A lone tyrosine stands out in the helical site on RILP-like protein 2, beside a hydrophobic patch bordered by charged side chains. The binder is a helical miniprotein of 72 residues. Every structure and binding outcome here is computed, and none comes from measurement.

Target: MEAPEVHSETQNTEGCFQRTCSALTVDNVYEIAKLIGTDVEKLIDGCGKDSVVGLVPKIVKVLELLESFASRNHAHKLREEELLKTFETIQIQQQKKRVGKESDEASEKNEIRELQQKEQQWKTRCEELQVQVQQLQDDREELEPAEGQPCTGSYVCQGVESLC

Starting binder: SNRIDKLEKQLDELMEQIVEGKGSEEDLKKKAEELEKVHEEAWEEAVNSGDEEAIRRLRRLFIKLYFIQKLL

Computed backbone of the complex, before any changes:
Amino acid sequence: MEAPEVHSETQNTEGCFQRTCSALTVDNVYEIAKLIGTDVEKLIDGCGKDSVVGLVPKIVKVLELLESFASRNHAHKLREEELLKTFETIQIQQQKKRVGKESDEASEKNEIRELQQKEQQWKTRCEELQVQVQQLQDDREELEPAEGQPCTGSYVCQGVESLC
Amino acid sequence: SNRIDKLEKQLDELMEQIVEGKGSEEDLKKKAEELEKVHEEAWEEAVNSGDEEAIRRLRRLFIKLYFIQKLL
Repeated sequence: MEAPEVHSETQNTEGCFQRTCSALTVDNVYEIAKLIGTDVEKLIDGCGKDSVVGLVPKIVKVLELLESFASRNHAHKLREEELLKTFETIQIQQQKKRVGKESDEASEKNEIRELQQKEQQWKTRCEELQVQVQQLQDDREELEPAEGQPCTGSYVCQGVESLC
Repeated sequence: SNRIDKLEKQLDELMEQIVEGKGSEEDLKKKAEELEKVHEEAWEEAVNSGDEEAIRRLRRLFIKLYFIQKLL
């Protein structure tokens, strides 16, 4: 009747269909399409093509939609992982500050200062980058003051200016 | 591209013909083989150029091709 390895083939079918929407991959969609295609072949062999001609276009539409969701899942997963890494970095920094604070009556004051310093550091870094962009622009003008001076290498400089 | 748009339209027309039982089976099989070659060429071109949108479209069109082949 069935051996455990026949159950593994059934487990492959169940594995494809047991995935949550967030875990669905494009490869899983093609696995599902293959399983459905095999069943369609069985129906054609046993009952003739007319048994499935109305069903197959609907199956195709559903599978195409499913692939579209799987493709979007992949993109969202990469974005989510990127955001989680950023969040973890912030939490680790705050955890280190919090542990030191619990043993010190002045730690609340230090934490506020650290947050204020981080804000100031970002402001200072932005100002420094703006100065560097301006200095590079001034240096370029000094070296090549002629009308024909190209700004071709300035995409990075312009991109920094655009961001600032 | 225009080629992928044309391929998609032709696959949709082929599926409709199969479902409605229009045309000879021999002609439909020949058309399906022709469109399979077009899909393969477009796929290789999209992969080689790194055109991710074309790749996504051609993957979805392969599903349609796969089931058309089952019906023929």

Each trial is compared with the template, the best design up to that point.

## Trial 1: positions 59 and 67

Say we engineer R59A/F67K into the binder, where Arg59 touches target Val26, Tyr30 and Glu67, and Phe67 sits among target Ala33, Ile36, Gly37, Val56, Ile59, Val60 and Leu63. Is a gain, a loss or no real change in binding predicted?

A large loss, and the variant cannot be placed reliably. A lysine charge is probably costly in this hydrophobic patch, though losing the arginine may also matter.

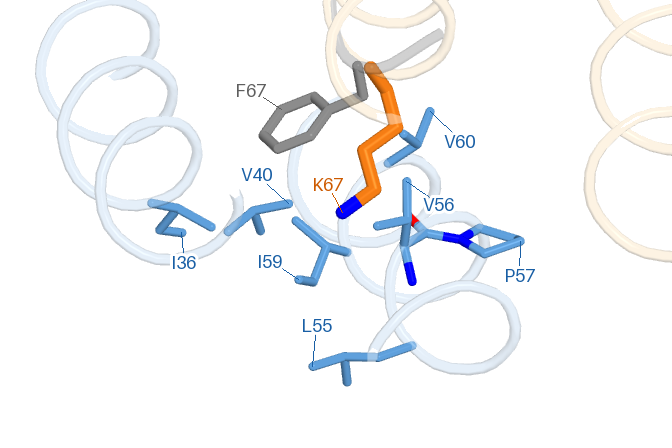
F67K, overlaid on the template's pose near target Ile36, Val56 and Val60, with the old side chain gray, the new one orange and target residues blue. The close-ups each come from a single predicted structure, whose polar contacts are dashed; the description keeps to bonds found in a majority of the models.

## Trial 2: positions 60 and 64

How does R60H/K64E change predicted affinity, given that binder Arg60 forms a salt bridge with target Glu67, and Lys64 with target Glu64?

It leaves it about unchanged. His60 hydrogen-bonds to target Glu67, Ser68 and the backbone of Glu64. These bonds may offset the lost bridges and the new glutamate's closeness to target Glu64.

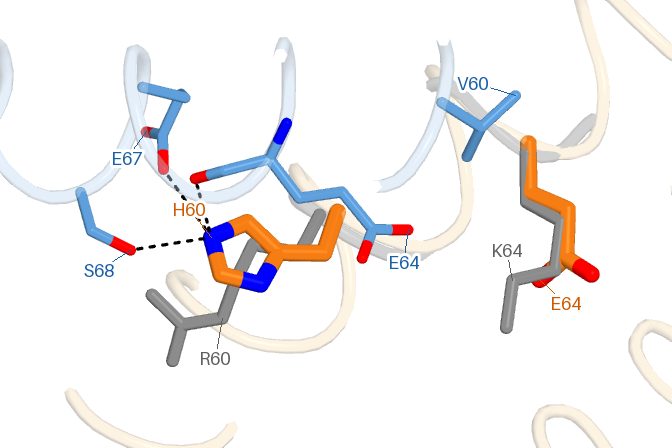
R60H/K64E near target Val60, Glu64, Glu67 and Ser68, with the old binder overlaid on the new pose.

## Trial 3: positions 64 and 70

Binder Lys64 also touches target Val60, while Lys70 lies against target Gly37 and pairs with Glu41. Should I expect K64L/K70R to boost binding?

No, expect little change. Leu64 still touches target Val60, and Arg70 keeps the bridge to target Glu41. The positive charge at binder position 64 seems dispensable.

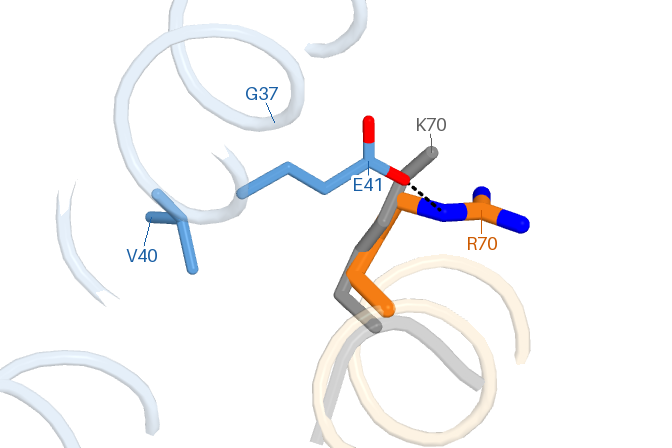
K70R beside target Gly37, Val40 and Glu41.

## Trial 4: positions 60 and 70

Does R60Y/K70Y, replacing the binder's salt-bridge partners for target Glu67 and Glu41, compromise predicted recognition?

Yes, severely. Tyr60 rests against target Glu64, and Tyr70 against target Gly37 and Glu41, but both bridges go, as does that of binder Lys64. Binder Arg56 picks up target Glu67, evidently without making up the loss. Bulky neutral rings may suit these acidic borders poorly.

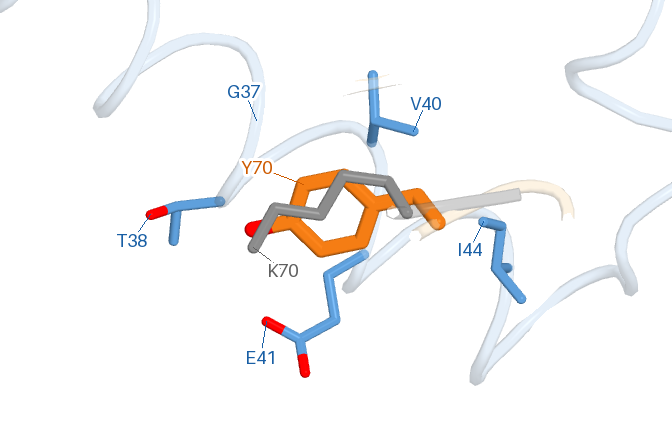
K70Y near target Gly37, Glu41 and Ile44.

## Trial 5: positions 59 and 63

Binder Arg59 and Ile63 both lean on target Tyr30, and Ile63 also meets target Leu63. What happens to predicted affinity with R59I/I63T?

It falls sharply, with no dependable binding pose. Isoleucine lacks arginine's reach and charge, and threonine offers less hydrophobic surface than isoleucine. Either could weaken the hold around the tyrosine.

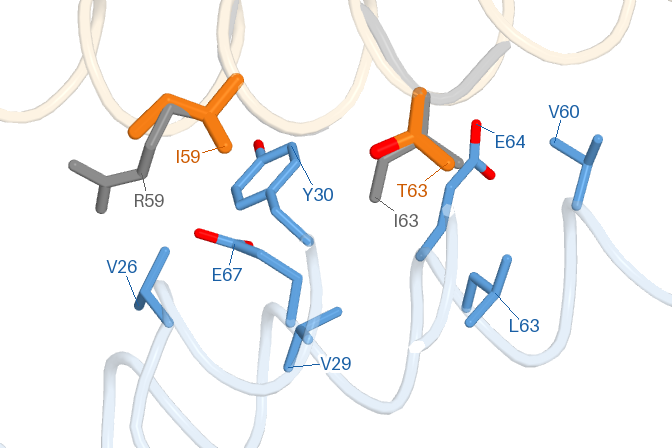
R59I/I63T, overlaid on the template's pose near target Val26, Tyr30, Leu63 and Glu67.

## Trial 6: positions 60 and 67

Say we introduce R60K/F67A, changing the binder arginine beside target Glu64 and Glu67 and the phenylalanine in the hydrophobic patch. Does modelled binding gain, lose or hold?

It loses heavily, and the binder's placement becomes uncertain. Lysine preserves the charge, so the likelier cause is alanine, which would leave the ring's space empty.

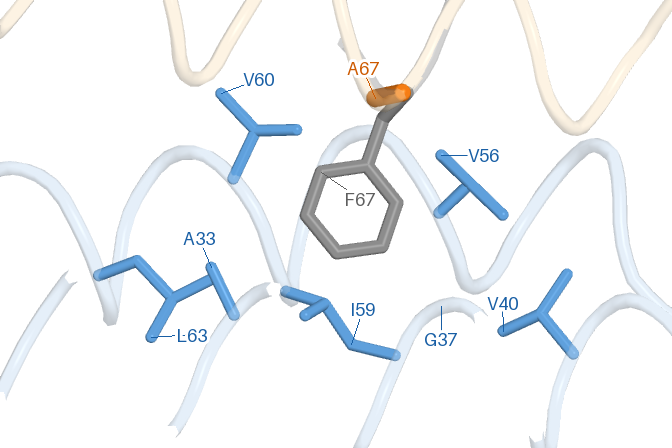
F67A among target Ala33, Val56, Ile59, Val60 and Leu63.

## Trial 7: positions 19 and 60

How does V19A/R60A change predicted affinity, when binder Val19 covers target Val53 and Pro57, and Arg60 pairs with target Glu67?

It lowers it. Ala19 only grazes target Val53, and Ala60 hardly reaches target Tyr30, Glu64 or Glu67. Both side chains seem too short, though their separate costs are unknown.

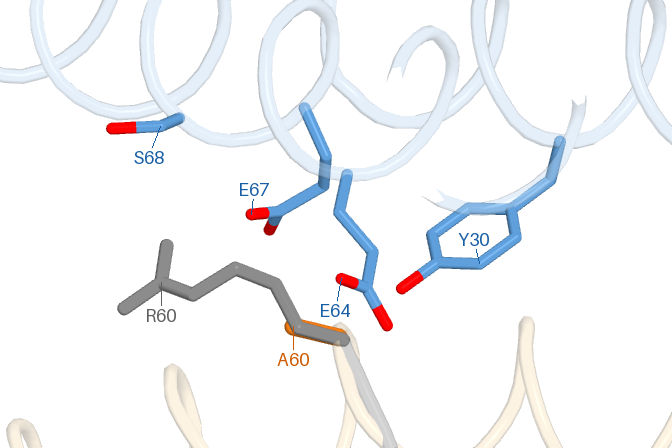
R60A near target Tyr30, Glu64, Glu67 and Ser68.

## Trial 8: positions 64 and 70

Should I expect a boost in binding from K64L/K70A, which replaces the binder lysines paired with target Glu64 and Glu41?

No, expect a decline. Leu64 keeps contact with target Val60, but Ala70 merely brushes target Glu41 and Ile44. The same leucine is tolerated alongside Arg70 in trial 3, which points to the alanine, probably through lost reach and lost contact with Glu41.

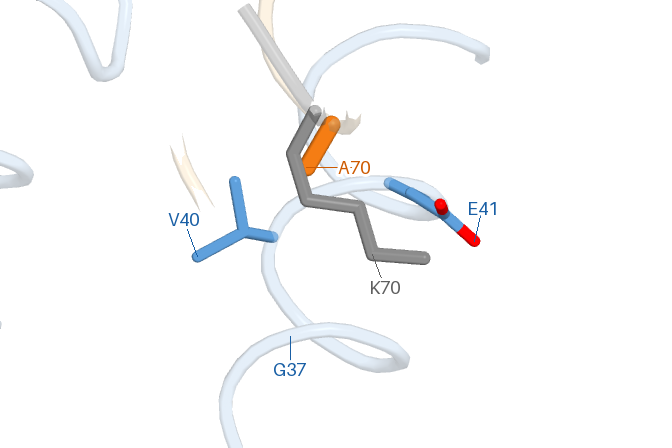
K70A beside target Gly37, Val40 and Glu41.

## Trial 9: positions 60 and 70

Does R60S/K70T compromise predicted recognition when it replaces the binder residues bridging to target Glu67 and Glu41?

Yes, recognition weakens. Ser60 makes only faint contact with target Glu64 and Glu67, and Thr70 touches target Val40 instead of Glu41. Polarity alone seems insufficient when side chains fall short of the glutamates.

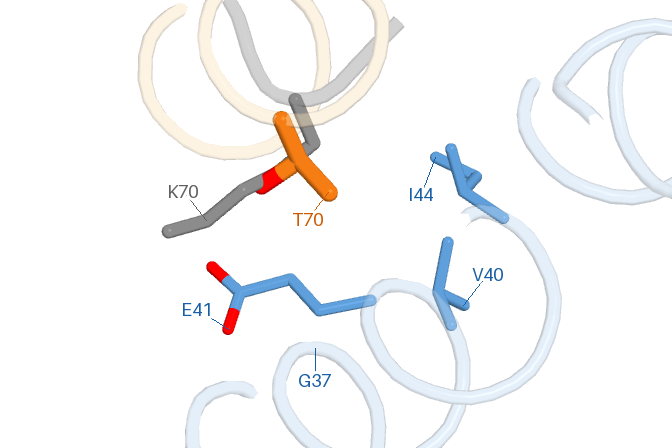
K70T near target Gly37, Val40, Glu41 and Ile44.

## Trial 10: positions 59 and 66

Binder Arg59 spans target Val26, Tyr30 and Glu67, while Tyr66 lies over target Lys34 and Gly37. How does predicted affinity respond to R59L/Y66I?

It drops steeply, and no trustworthy pose emerges. Leucine cannot form a salt bridge, and isoleucine may cover the flat surface at the glycine less well than a ring. Either could be responsible.

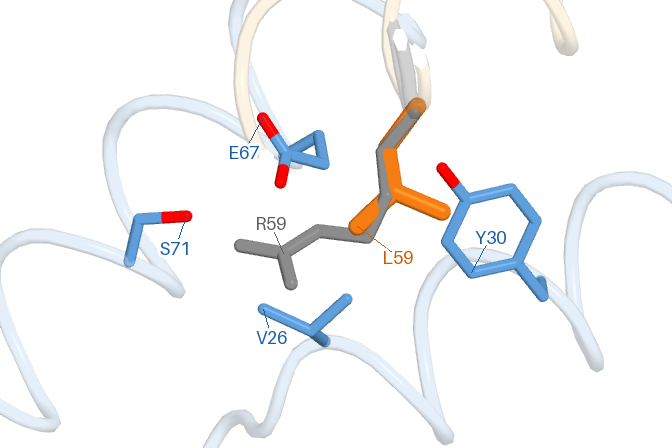
R59L, overlaid on the template's pose near target Val26, Tyr30 and Glu67.

## Trial 11: positions 44 and 52

Say we build in E44A/E52P, replacing two binder glutamates that have no lasting contact with the target. Is the prediction a gain, a loss or no real change?

No real change. Both new residues also stay clear of the target, which probably explains the tolerance, although binder Phe67 loses touch with target Ala33.

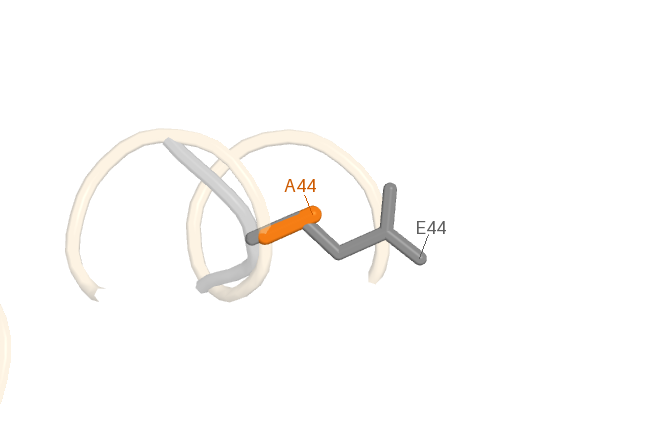
E44A, with no target residue close enough to be drawn.

## Trial 12: positions 19 and 56

Binder Val19 rests on target Val53 and Pro57, and Arg56 skims target Glu67 and Ser71. How does V19W/R56H change predicted affinity?

It lowers it greatly. Trp19 adds contact with target Gly54, and His56 hydrogen-bonds to target Ser71, so the new contacts do not explain the fall. Binder Phe67 and Leu71 lose contact with target Ala33 and Lys49, respectively, but such losses also occur in tolerated variants.

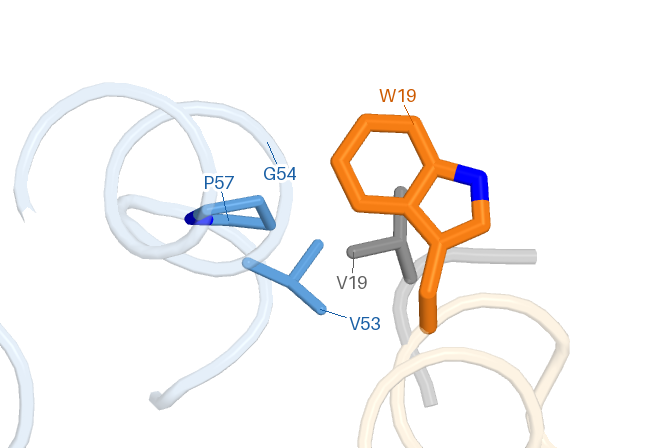
V19W against target Val53, Gly54 and Pro57.

## Trial 13: positions 59 and 63

Should I expect R59V/I63Y, which changes the two binder residues resting on target Tyr30, to boost binding?

No, expect a steep decline, with the pose left in doubt. Valine gives up the arginine's length and charge, while tyrosine may crowd the space beside target Tyr30 and Leu63. The two effects cannot be separated.

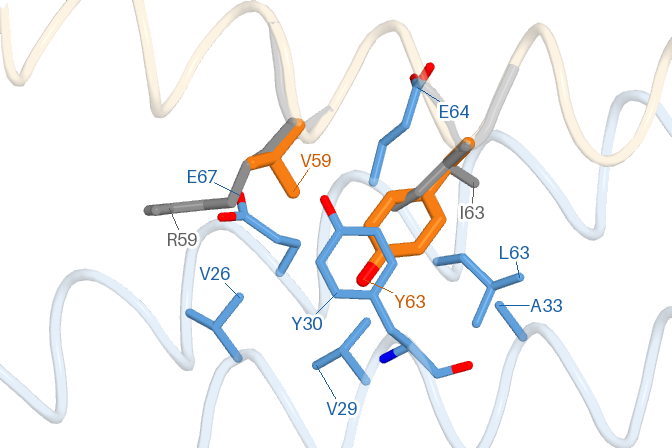
R59V/I63Y, overlaid on the template's pose near target Val26, Tyr30, Leu63 and Glu67.

## Trial 14: positions 60 and 64

Binder Arg60 touches target Glu64 and pairs with Glu67, while Lys64 touches target Val60 and pairs with Glu64. Does R60K/K64P compromise predicted recognition?

No, recognition improves, and this variant becomes the template. Lys60 stays against both target glutamates and hydrogen-bonds to Ser68, while Pro64 touches target Val60. Binder Ile63 gains contact with target Val60 and Glu64, and binder Asp12 pairs with target Lys61. Proline usually strains a helix, but here the pair may allow a closer fit. Neither substitution can be credited alone.

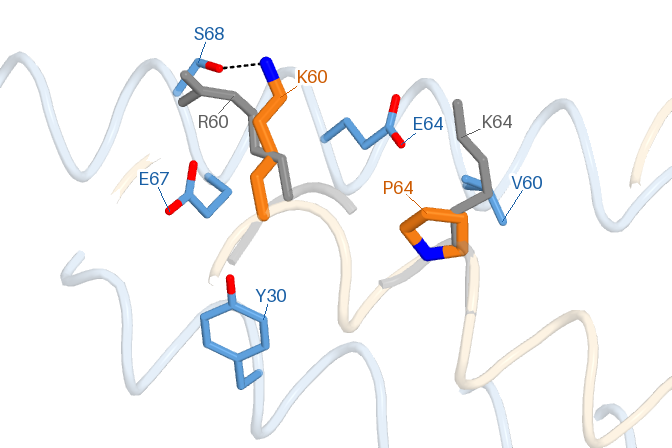
R60K/K64P near target Tyr30, Val60, Glu64, Glu67 and Ser68.

## Trial 15: positions 25 and 58

In the new template, binder Glu25 pairs with target Lys49, and Leu58 has no persistent target contact. What does E25D/L58A do to predicted affinity?

It raises it, and both substitutions join the template. Asp25 keeps the bridge, and Ala58 stays off the target. Binder Arg56 and Arg59 gain bridges to target Glu67 and Asp27, respectively, though binder Asp12 nears the like charge of target Glu64. The benefit may be indirect, through a small shift in how the helices sit.

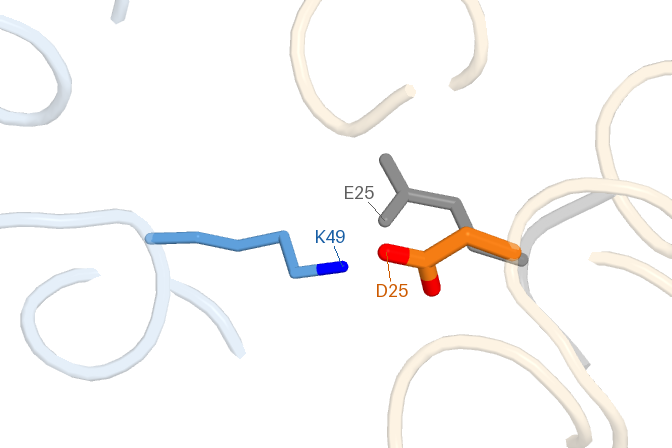
E25D beside target Lys49.

## Trial 16: positions 59 and 67

Say we engineer in R59M/F67L, now that binder Arg59 touches target Tyr30 and pairs with Asp27, and Phe67 still occupies the hydrophobic patch. Is a gain, a loss or no real change predicted?

A loss. Met59 keeps the contact and backbone hydrogen bond with target Tyr30 but gives up the bridge. Leu67 touches only target Val60, suggesting that hydrophobicity without the ring's size and shape is not enough. Both changes may contribute.

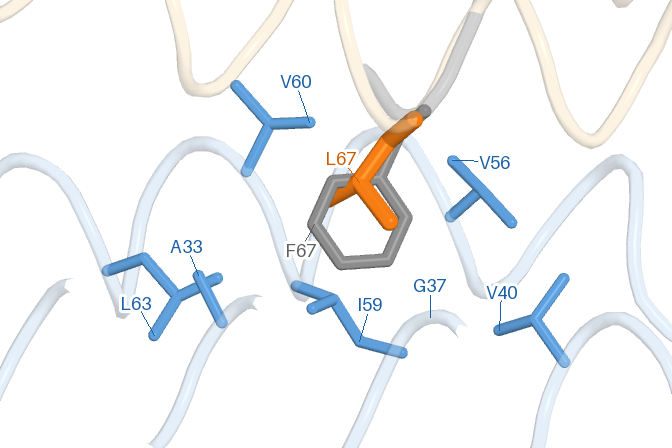
F67L among target Ala33, Val56, Ile59, Val60 and Leu63.

## Trial 17: positions 60 and 66

Binder Lys60 makes polar contacts with target Tyr30, Glu64, Glu67 and Ser68, while Tyr66 covers target Gly37 and hydrogen-bonds to the backbone of Lys34. How does K60V/Y66Q change predicted affinity?

It lowers it drastically, leaving no credible pose. Valine cannot supply lysine's side-chain bonds, and glutamine lacks the broad ring, so either or both may be at fault.

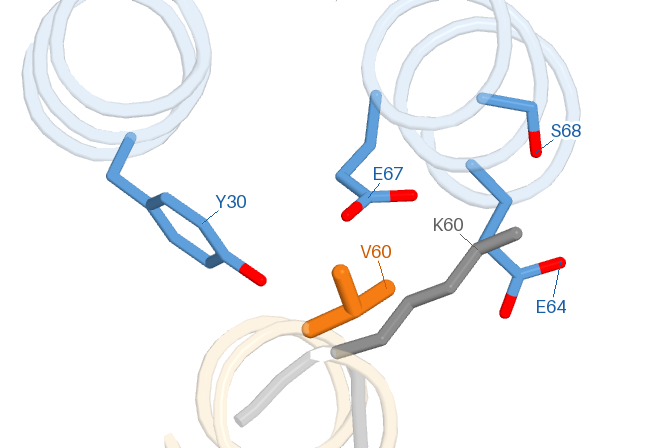
K60V, overlaid on the template's pose near target Tyr30, Glu64, Glu67 and Ser68.

## Trial 18: positions 25 and 70

Should I expect D25N/K70M to boost binding, given that binder Asp25 pairs with target Lys49, and Lys70 with target Glu41?

No, expect about the same. Asn25 has no regular target contact, while Met70 lies along target Gly37, Val40 and Glu41. Neither bridge appears essential, and a long, flexible side chain at position 70 may replace charge with packing. The template stays.

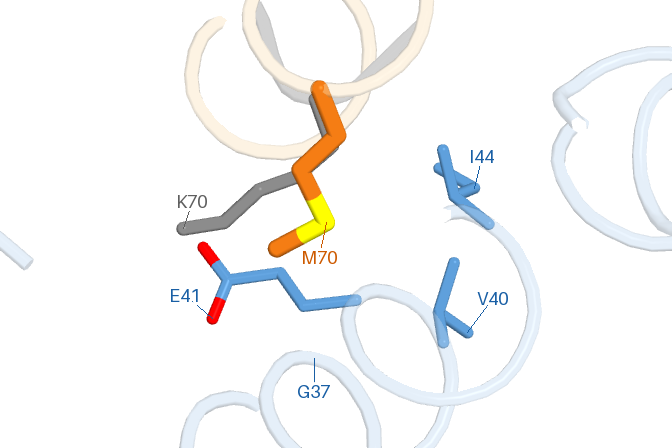
K70M along target Gly37, Val40, Glu41 and Ile44.

## The design and its target

The best design comes from trial 15 and carries E25D/L58A/R60K/K64P. Its modelled interface is confident, and it is predicted to bind far better than the starting binder.

Final binder: SNRIDKLEKQLDELMEQIVEGKGSDEDLKKKAEELEKVHEEAWEEAVNSGDEEAIRRARKLFIPLYFIQKLL

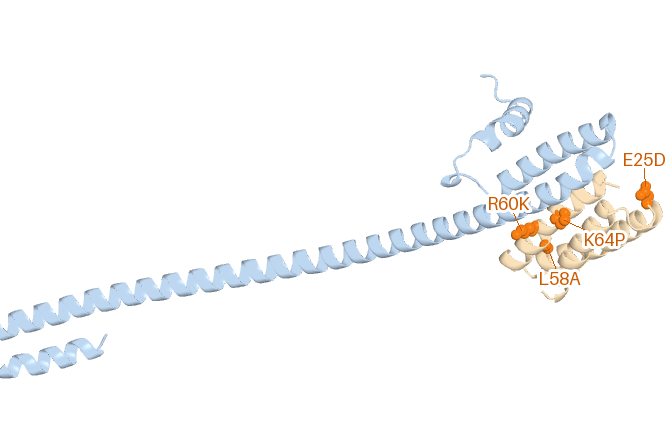
The final complex, with the target pale blue, the binder pale orange and side chains that differ from the start shown as orange spheres.

What does this target want from a binder? The predictions favor a hydrophobic center carried by the binder's third helix, with Phe67 filling the patch around target Ile36, Val56, Ile59, Val60 and Leu63. Binder Ile63 and Tyr66 flank it, and Met15, Val19 and Leu71 extend the cover toward target Val53, Val56 and Pro57. Because substitutions come in pairs, these preferences are inferences.

At the edges, the predictions favor reach. Binder position 59 does best as arginine, against target Tyr30 and Asp27. Position 60 suits lysine, arginine or histidine, which can bond to the region around target Glu67. Position 70 takes a long, flexible lysine, arginine or methionine beside target Glu41. Position 64 is permissive, and does best as proline together with Lys60. Asp25 with Ala58 is also favored, although the bridge to target Lys49 appears optional.

The predictions weigh against shrinking or charging binder Phe67, replacing Arg59 with a hydrophobic residue, and putting short side chains or tyrosines at positions 60 and 70. Variants that replace Val19, Ile63 or Tyr66 also fare worse, so those residues are best kept.